# Fitting a helical minibinder to Cmr5

This site on Cmr5, a bacterial type III-B CRISPR protein, mixes aromatic and small hydrophobic side chains with charges of both signs. A binder has to cover the greasy surface without stranding a charge or crowding the helices beneath it.

Target sequence: MFCPLQPREPVVNAKSPPKQTWEQQRAKHAWDTVSKLTGDKERKEFGTQAKKLPVRILTSGLGPSLAFLRAKKYAPELSKALNDWIKECAWAKRATETSGADADLMQKIIHGDAEFLRLATDECMAYLQWLVRFAEAADLVDTE

Starting binder: YSEDEEEREEEMRIFEAVMGWSKEELEKIAKEIKKAGGGGAARLIKRFERLARMLRRIEEWLRRLAQ

The two are predicted to dock like this:
């Protein structure tokens, strides 16, 4: 009768036929981020850092990559977008309860376990695919 | 390959959704431009033009997927 509350892959509400898959929700969040960027300098910096970030994550890991962006104050909208999107994931909401309501993604990585890091890394990589596509569509990146 | 076709169909649905979101936002910006008068219109026009270019590129991608 009563199902235990257990984290799962995010799914679309079943009240109506799925109108948005998880991939669509990921894409929607990325589109909102890119389409709302203002400022010529901020847009270029966002595009540059978004294009570089997947390779940085693969070579140095998610935590060091986020720390690099923070230390340089590069593309604050990019770091914010990743943090906000990860908060939408059920497994990240459980980590928030453990780390405190105000913990950002870097804090959750530092205080979380290896499973959290793996899930966050996979999700950020998938989300970045959409961010980069939309950044290219918005002409924010150099296409070389 | 049904796997490749499923991926293509989902990608097309996402681009169609993006086009819908873009068109709705363009309509909102157009209404804001009409209301703004001279002072704020330049920034809104720039936003409109940027989003319209983004939409056009997504339309092109969708056409390529449909081939």
């Amino acid at each position: 009768m009563f199902c235990p509350l257990q984290p799962r892959e995010p799914v679309v509400n079943a009240k109506s036929p799925p109108k948005q898959t998880w991939e669509q929700q990921r894409a929607k969040h990325a589109w909102d981020t890119v389409s709302k960027l203002t400022g010529d300098k901020e847009r270029k910096e966002f595009g540059t850092q978004a294009k570089k970030l997947p390779v940085r994550i693969l070579t140095s890991g998610l935590g060091p990559s986020l720390a690099f962006l923070r230390a340089k104050k590069y593309a604050p909208e990019l770091s914010k977008a990743l943090n906000d999107w990860i908060k939408e994931c059920a497994w990240a909401k459980r980590a928030t309860e453990t780390s405190g309501a105000d913990a950002d993604l870097m804090q959750k990585i530092i205080h979380g376990d290896a499973e959290f890091l793996r899930l966050a890394t996979d999700e950020c990589m998938a989300y970045l695919q959409w961010l980069v596509r939309f950044a290219e569509a918005a002409d924010l990146v150099d296409t070389e | 390959y049904s796997e490749d076709e499923e991926e293509r169909e989902e990608e097309m649905r996402i681009f169609e959704a993006v086009m819908g979101w873009s068109k709705e936002e363009l309509e909102k910006i157009a209404k804001e431009i009409k209301k703004a008068g001279g002072g704020g219109a330049a920034r809104l026009i720039k936003r409109f033009e940027r989003l319209a270019r983004m939409l056009r590129r997504i339309e092109e991608w969708l056409r390529r997927l449909a081939q």

All structures and binding outcomes here are computer predictions, not measurements. Every mutation is in the binder, and each variant is compared with the parent, the best design up to that point.

## Asparagine in place of Ser22, histidine in place of Arg50, leucine in place of Arg57

This combination is predicted to be harmful. In the parent, Ser22 hydrogen-bonds to the target's Trp31, while Arg50 and Arg57 form salt bridges with its Asp40 and Asp139. The variant gives up both positive charges and has no reliable placement.

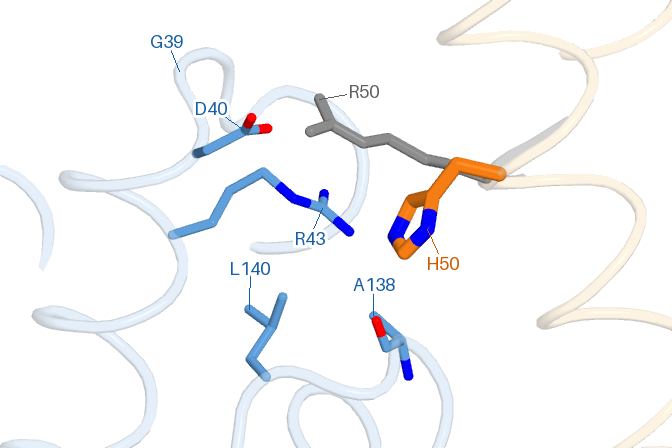
Histidine in place of Arg50, overlaid on the parent's pose near target Asp40 and Arg43, with the old side chain gray, the new orange and target residues blue. Here and below, any dashes link polar atoms that lie close in one sampled model; some don't hold up in repeat predictions, and the text doesn't count them.

## Glutamine in place of Glu11, phenylalanine in place of Ser22

The model finds this variant far less likely to bind. Glutamine lacks the charge that pairs Glu11 with target Arg133, and phenylalanine lacks serine's hydroxyl. Either could explain the unsettled pose.

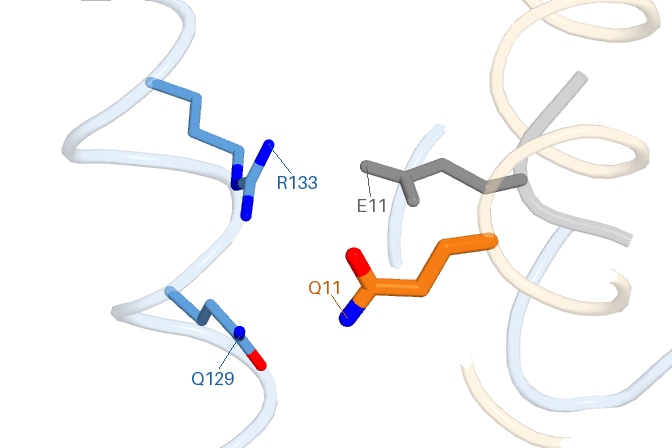
Glutamine in place of Glu11, with target Gln129 and Arg133.

## Aspartate in place of Glu10, lysine in place of Arg50

Both mutations conserve charge, yet together they are predicted to be very harmful. A shorter acid may miss Glu10's hydrogen bond to target Thr21, though the docking is too uncertain to tell.

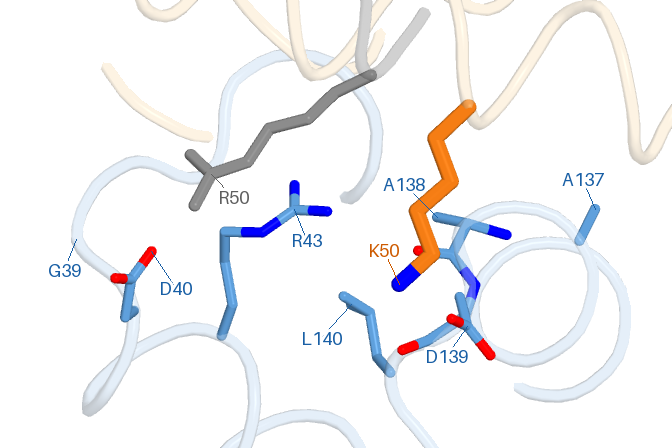
Lysine in place of Arg50, overlaid on the parent's pose near target Asp40 and Arg43.

## Tyrosine in place of Glu11, glutamine in place of Arg53

Binding becomes much less likely, by the model, and no dependable pose emerges. Arg53 only grazes target Ala137, so Glu11's salt bridge is the more obvious loss.

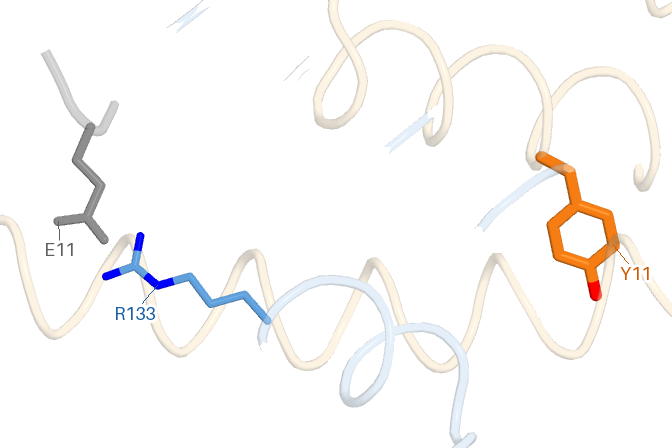
Tyrosine in place of Glu11, overlaid on the parent's pose beside target Arg133.

## Leucine in place of Arg13, tryptophan in place of Phe15

The pair is predicted to do considerable harm. Arg13 hardly reaches target Gln24, whereas Phe15 rests against target Trp130. A larger ring might crowd that contact, but the variant's position is unresolved.

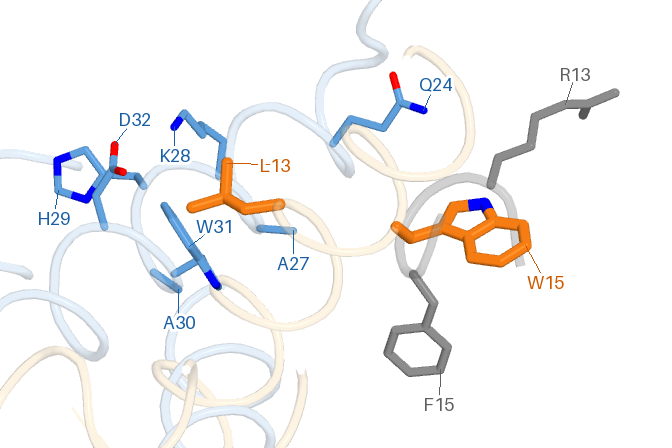
Leucine in place of Arg13 and tryptophan in place of Phe15, overlaid on the parent's pose near target Gln24, Lys28 and Trp31.

## Phenylalanine in place of Trp21, leucine in place of Trp61

By the model, this variant is far less likely to bind. Trp21 covers the target's Ala27, Lys28 and Trp31, and Trp61 lies against its Arg133 and Ala137. Shrinking both plausibly removes too much buried surface to hold a pose.

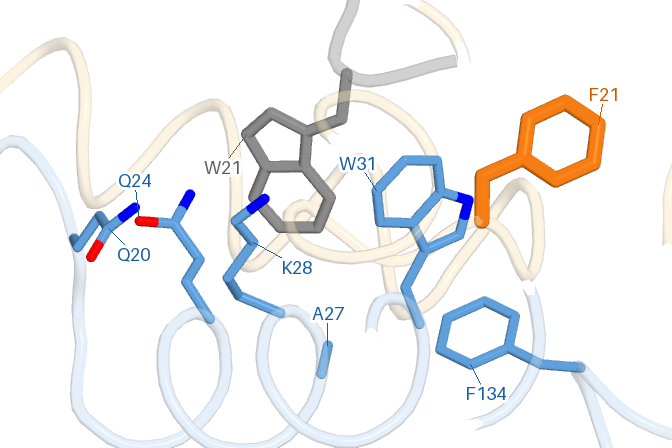
Phenylalanine in place of Trp21, overlaid on the parent's pose near target Ala27, Lys28 and Trp31.

## Lysine in place of Glu25, glutamate in place of Arg50

These charge reversals are predicted to be harmful. Glu25 just brushes target Trp31. Arg50 sits by both Asp40 and Arg43 of the target, so an acid may merely trade one repulsion for another; the modelled geometry is uncertain.

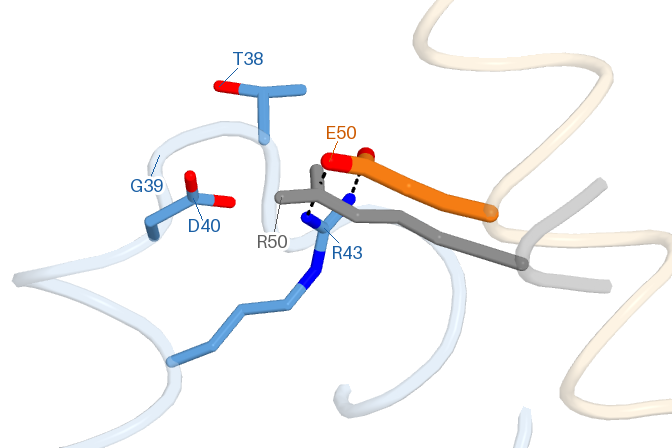
Glutamate in place of Arg50, with target Asp40 and Arg43.

## Isoleucine in place of Glu11, serine in place of Met54

The predicted harm is large, and the binder finds no clear seat. Besides Glu11's salt bridge, it loses the methionine covering target Phe134, Ala137 and Ala138, a hydrophobic patch poorly suited to a small, polar serine.

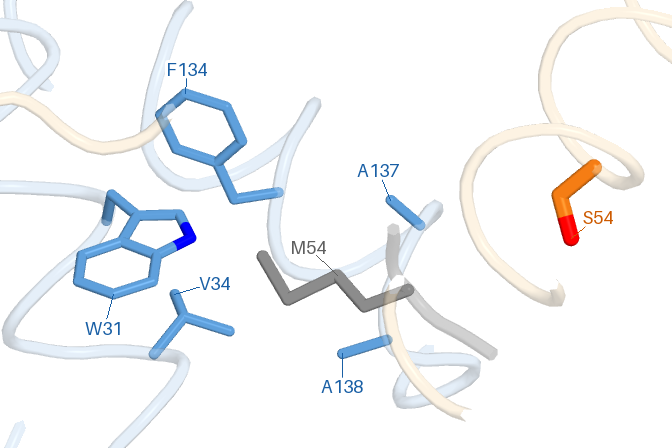
Serine in place of Met54, overlaid on the parent's pose near target Phe134, Ala137 and Ala138.

## Alanine in place of Val18, asparagine in place of Arg50

This variant is far more likely to bind, by the model, and becomes the parent. Ala18 keeps valine's contact with target Phe134 but leaves target Trp31, which binder Glu25 now meets. Asn50 gives up the bridge to target Asp40 yet still touches target Arg43, without the like-charge repulsion. Relief of crowding, repulsion or both may be responsible.

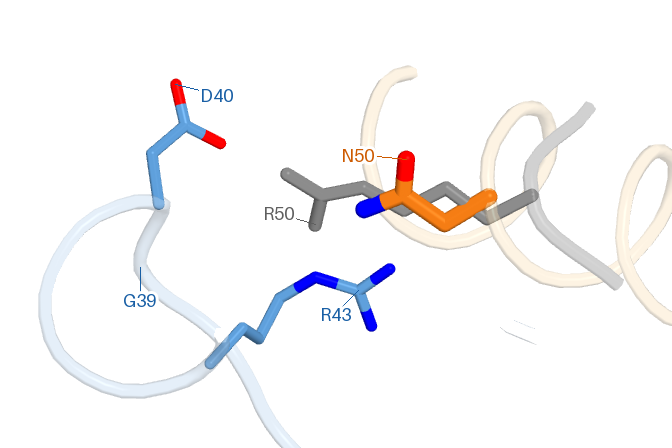
Asparagine in place of Arg50, with target Asp40 and Arg43.

## Methionine in place of Glu10, leucine in place of Ala17 and of Arg47

Together these are predicted to be strongly harmful. Glu10 lies against target Glu23, Ala17 has no consistent partner, and Arg47 skims target Ser35 and Lys36. These contacts do not explain why the pose becomes unreliable.

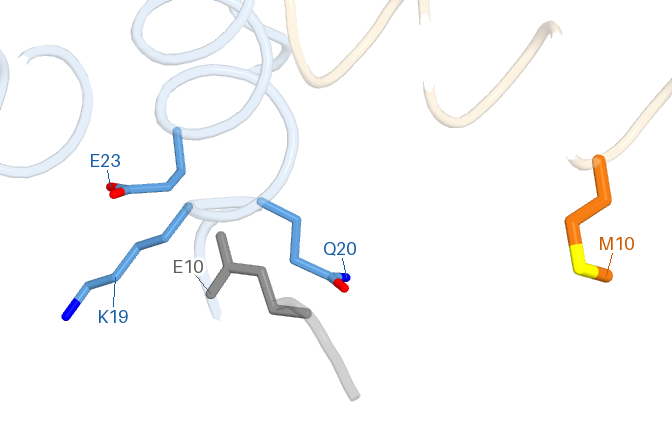
Methionine in place of Glu10, overlaid on the parent's pose near target Gln20 and Glu23.

## Tyrosine in place of Glu11, isoleucine in place of Met12

The model rates binding much less likely and cannot place the variant with confidence. Met12 makes no lasting target contact, so suspicion again falls on replacing the partner of target Arg133.

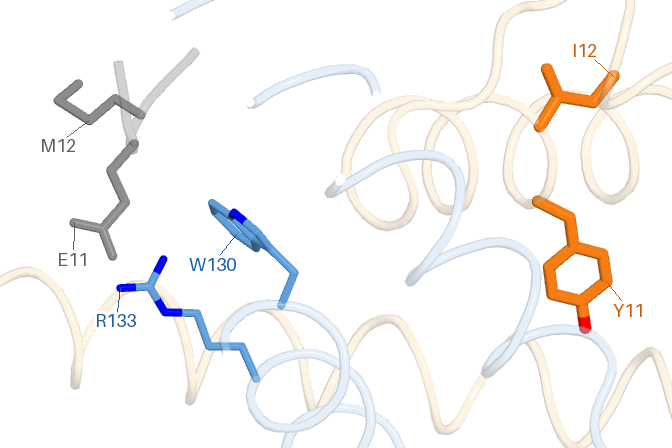
Tyrosine in place of Glu11 and isoleucine in place of Met12, overlaid on the parent's pose near target Trp130 and Arg133.

## Tyrosine in place of Phe15, histidine in place of Arg53

Considerable harm is predicted, even though Arg53's charge near target Arg43 is removed. Tyrosine's hydroxyl may be awkward beside target Trp130, but without a trustworthy pose that remains a guess.

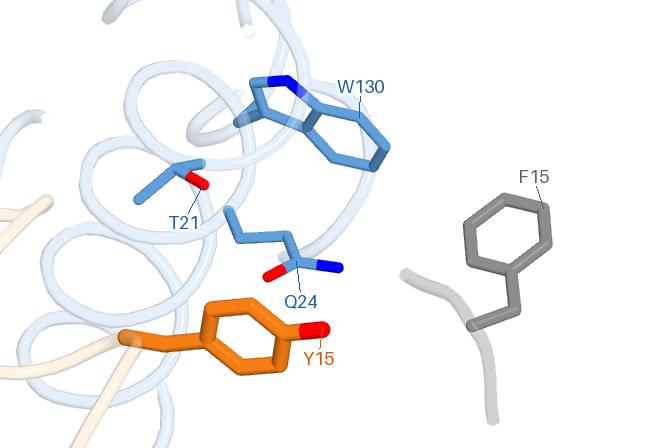
Tyrosine in place of Phe15, overlaid on the parent's pose near target Gln24 and Trp130.

## Leucine in place of Phe15 and of Glu25

The two leucines are predicted to be very helpful and are carried forward. Leu15 has only slight contact with target Trp130, so an aromatic ring is evidently dispensable there. Leu25 takes over glutamate's contact with target Trp31, plausibly suiting the indole better than a charge does. Neither mutation is tested alone.

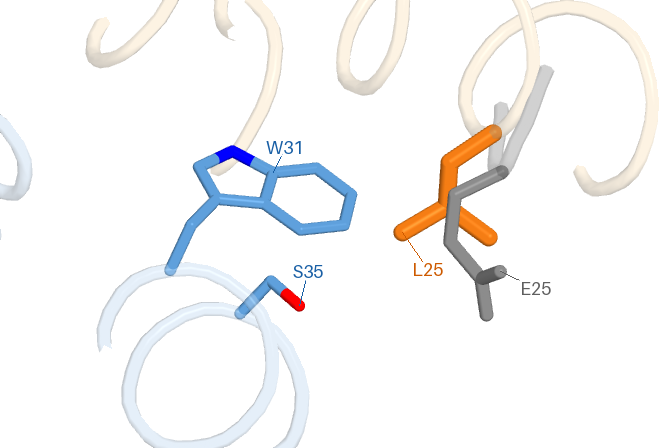
Leucine in place of Glu25, with target Trp31 and Ser35.

## Leucine in place of Glu3, lysine in place of Glu11, proline in place of Arg47

This variant is far less likely to bind, by the model, and its docking is uncertain. Glu3 has no regular target contact, but Lys11 could repel target Arg133, and proline may disrupt the binder's second helix.

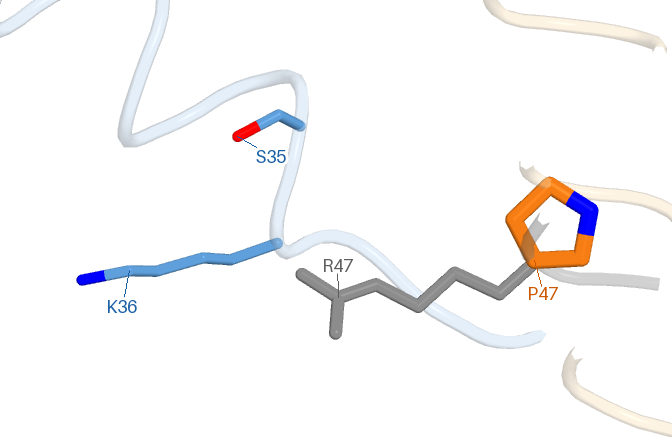
Proline in place of Arg47, overlaid on the parent's pose near target Ser35 and Lys36.

## Phenylalanine in place of Ala18, tyrosine in place of Arg47, phenylalanine in place of Met54

These rings are predicted to be very harmful, leaving no convincing pose. Ala18 and Met54 already meet target Phe134, with Met54 also reaching target Val34, so rigid aromatics may overfill the space.

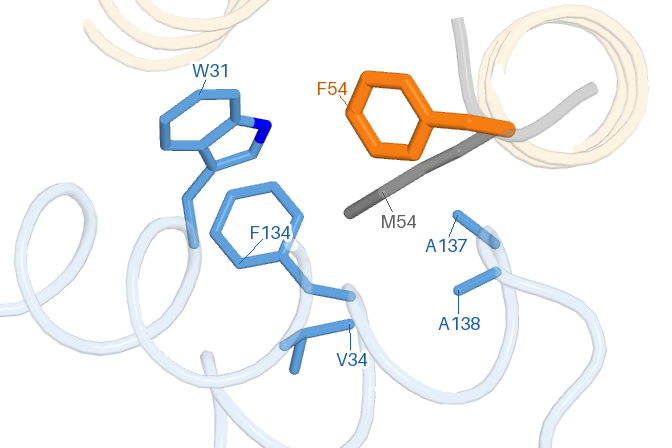
Phenylalanine in place of Met54, overlaid on the parent's pose near target Val34, Phe134 and Ala137.

## Aspartate in place of Arg13, leucine in place of Ala17, histidine in place of Arg53

The model finds this variant more likely to bind, making it the parent. Asp13 loses arginine's faint contact with target Gln24, which Leu17 now lies against, and His53 brushes target Ala137 through Asp139. Binder Ile14 gains target Ala27 and Arg57 gains a hydrogen bond to the target's Ala137 backbone, while Glu10 loses its bond to target Thr21. Leu17 and His53 each appeared in an earlier losing variant, so context seems to matter.

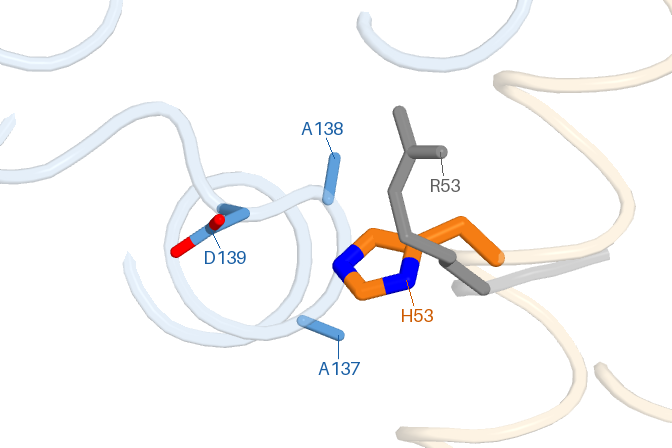
Histidine in place of Arg53, with target Ala137, Ala138 and Asp139.

## Tyrosine in place of Glu11, serine in place of Asn50

This pair is predicted to be strongly harmful. Glu11 in this parent lies against target Trp130; tyrosine keeps that contact and adds target Arg133. Ser50 hydrogen-bonds to target Arg43, and Trp61 gains target Ala137. Arg57 loses its bond to that alanine's backbone, but the contacts hardly explain so large a drop.

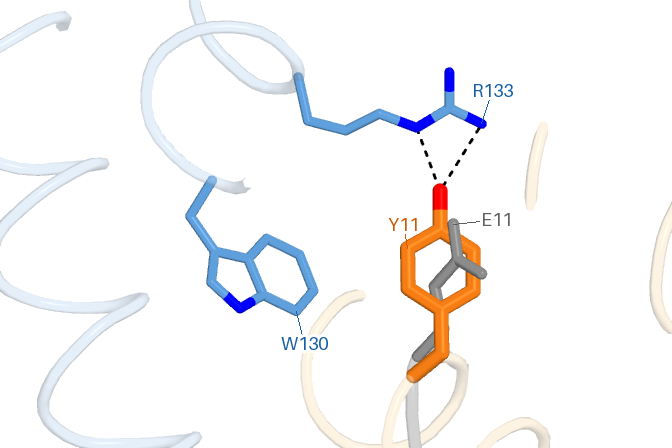
Tyrosine in place of Glu11, with target Trp130 and Arg133.

## Tyrosine in place of Ile14, isoleucine in place of Ser22

Binding is much less likely, by the model, and the binder shifts to a different pose. Ile14 nestles among target Glu23, Gln24, Ala27 and Trp130, whereas Tyr14 meets target Phe68, Ala71 and Lys72. Ile22 cannot make serine's hydrogen bond and only grazes target Ala67. Either mutation could spoil the original fit.

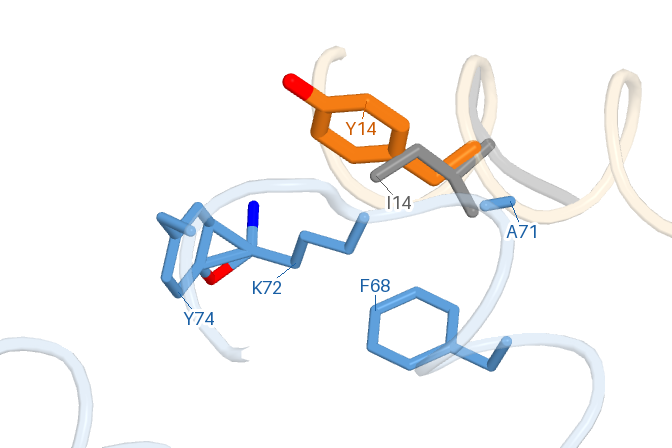
Tyrosine in place of Ile14 near target Phe68, Ala71 and Lys72, with the old binder overlaid on the new pose.

## What the predictions favor

The best design carries Asp13, Leu15, Leu17, Ala18, Leu25, Asn50 and His53. It has a confidently modelled interface and is predicted to be far more likely to bind than the starting binder.

Final binder: YSEDEEEREEEMDILELAMGWSKELLEKIAKEIKKAGGGGAARLIKRFENLAHMLRRIEEWLRRLAQ

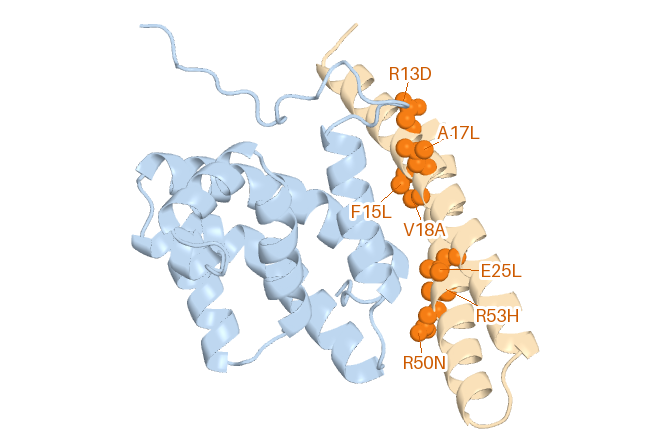
The final complex, with the target pale blue, the binder pale orange and side chains that differ from the start as orange spheres.

Because mutations always come in groups, preferences at single positions are inferences. On the binder's first helix, the predictions favor aliphatic Ile14 and Leu17 by target Gln24, and broad Trp21, hydrogen-bonding Ser22 and hydrophobic Leu25 around target Trp31. Target Phe134 is covered by small Ala18, flexible Met54, Ile58 and Trp61. At the polar rim, they favor Lys46 paired with target Asp40, neutral Asn50 beside target Arg43, and Arg57 bonding to the target's backbone at Glu136 and Ala137.

They argue against rings at binder positions 14, 15, 18 and 54, shrinking both interface tryptophans, and proline within a helix. Glu11 is best kept, since every variant replacing it is predicted to fare much worse, even once its salt bridge is absent from the parent.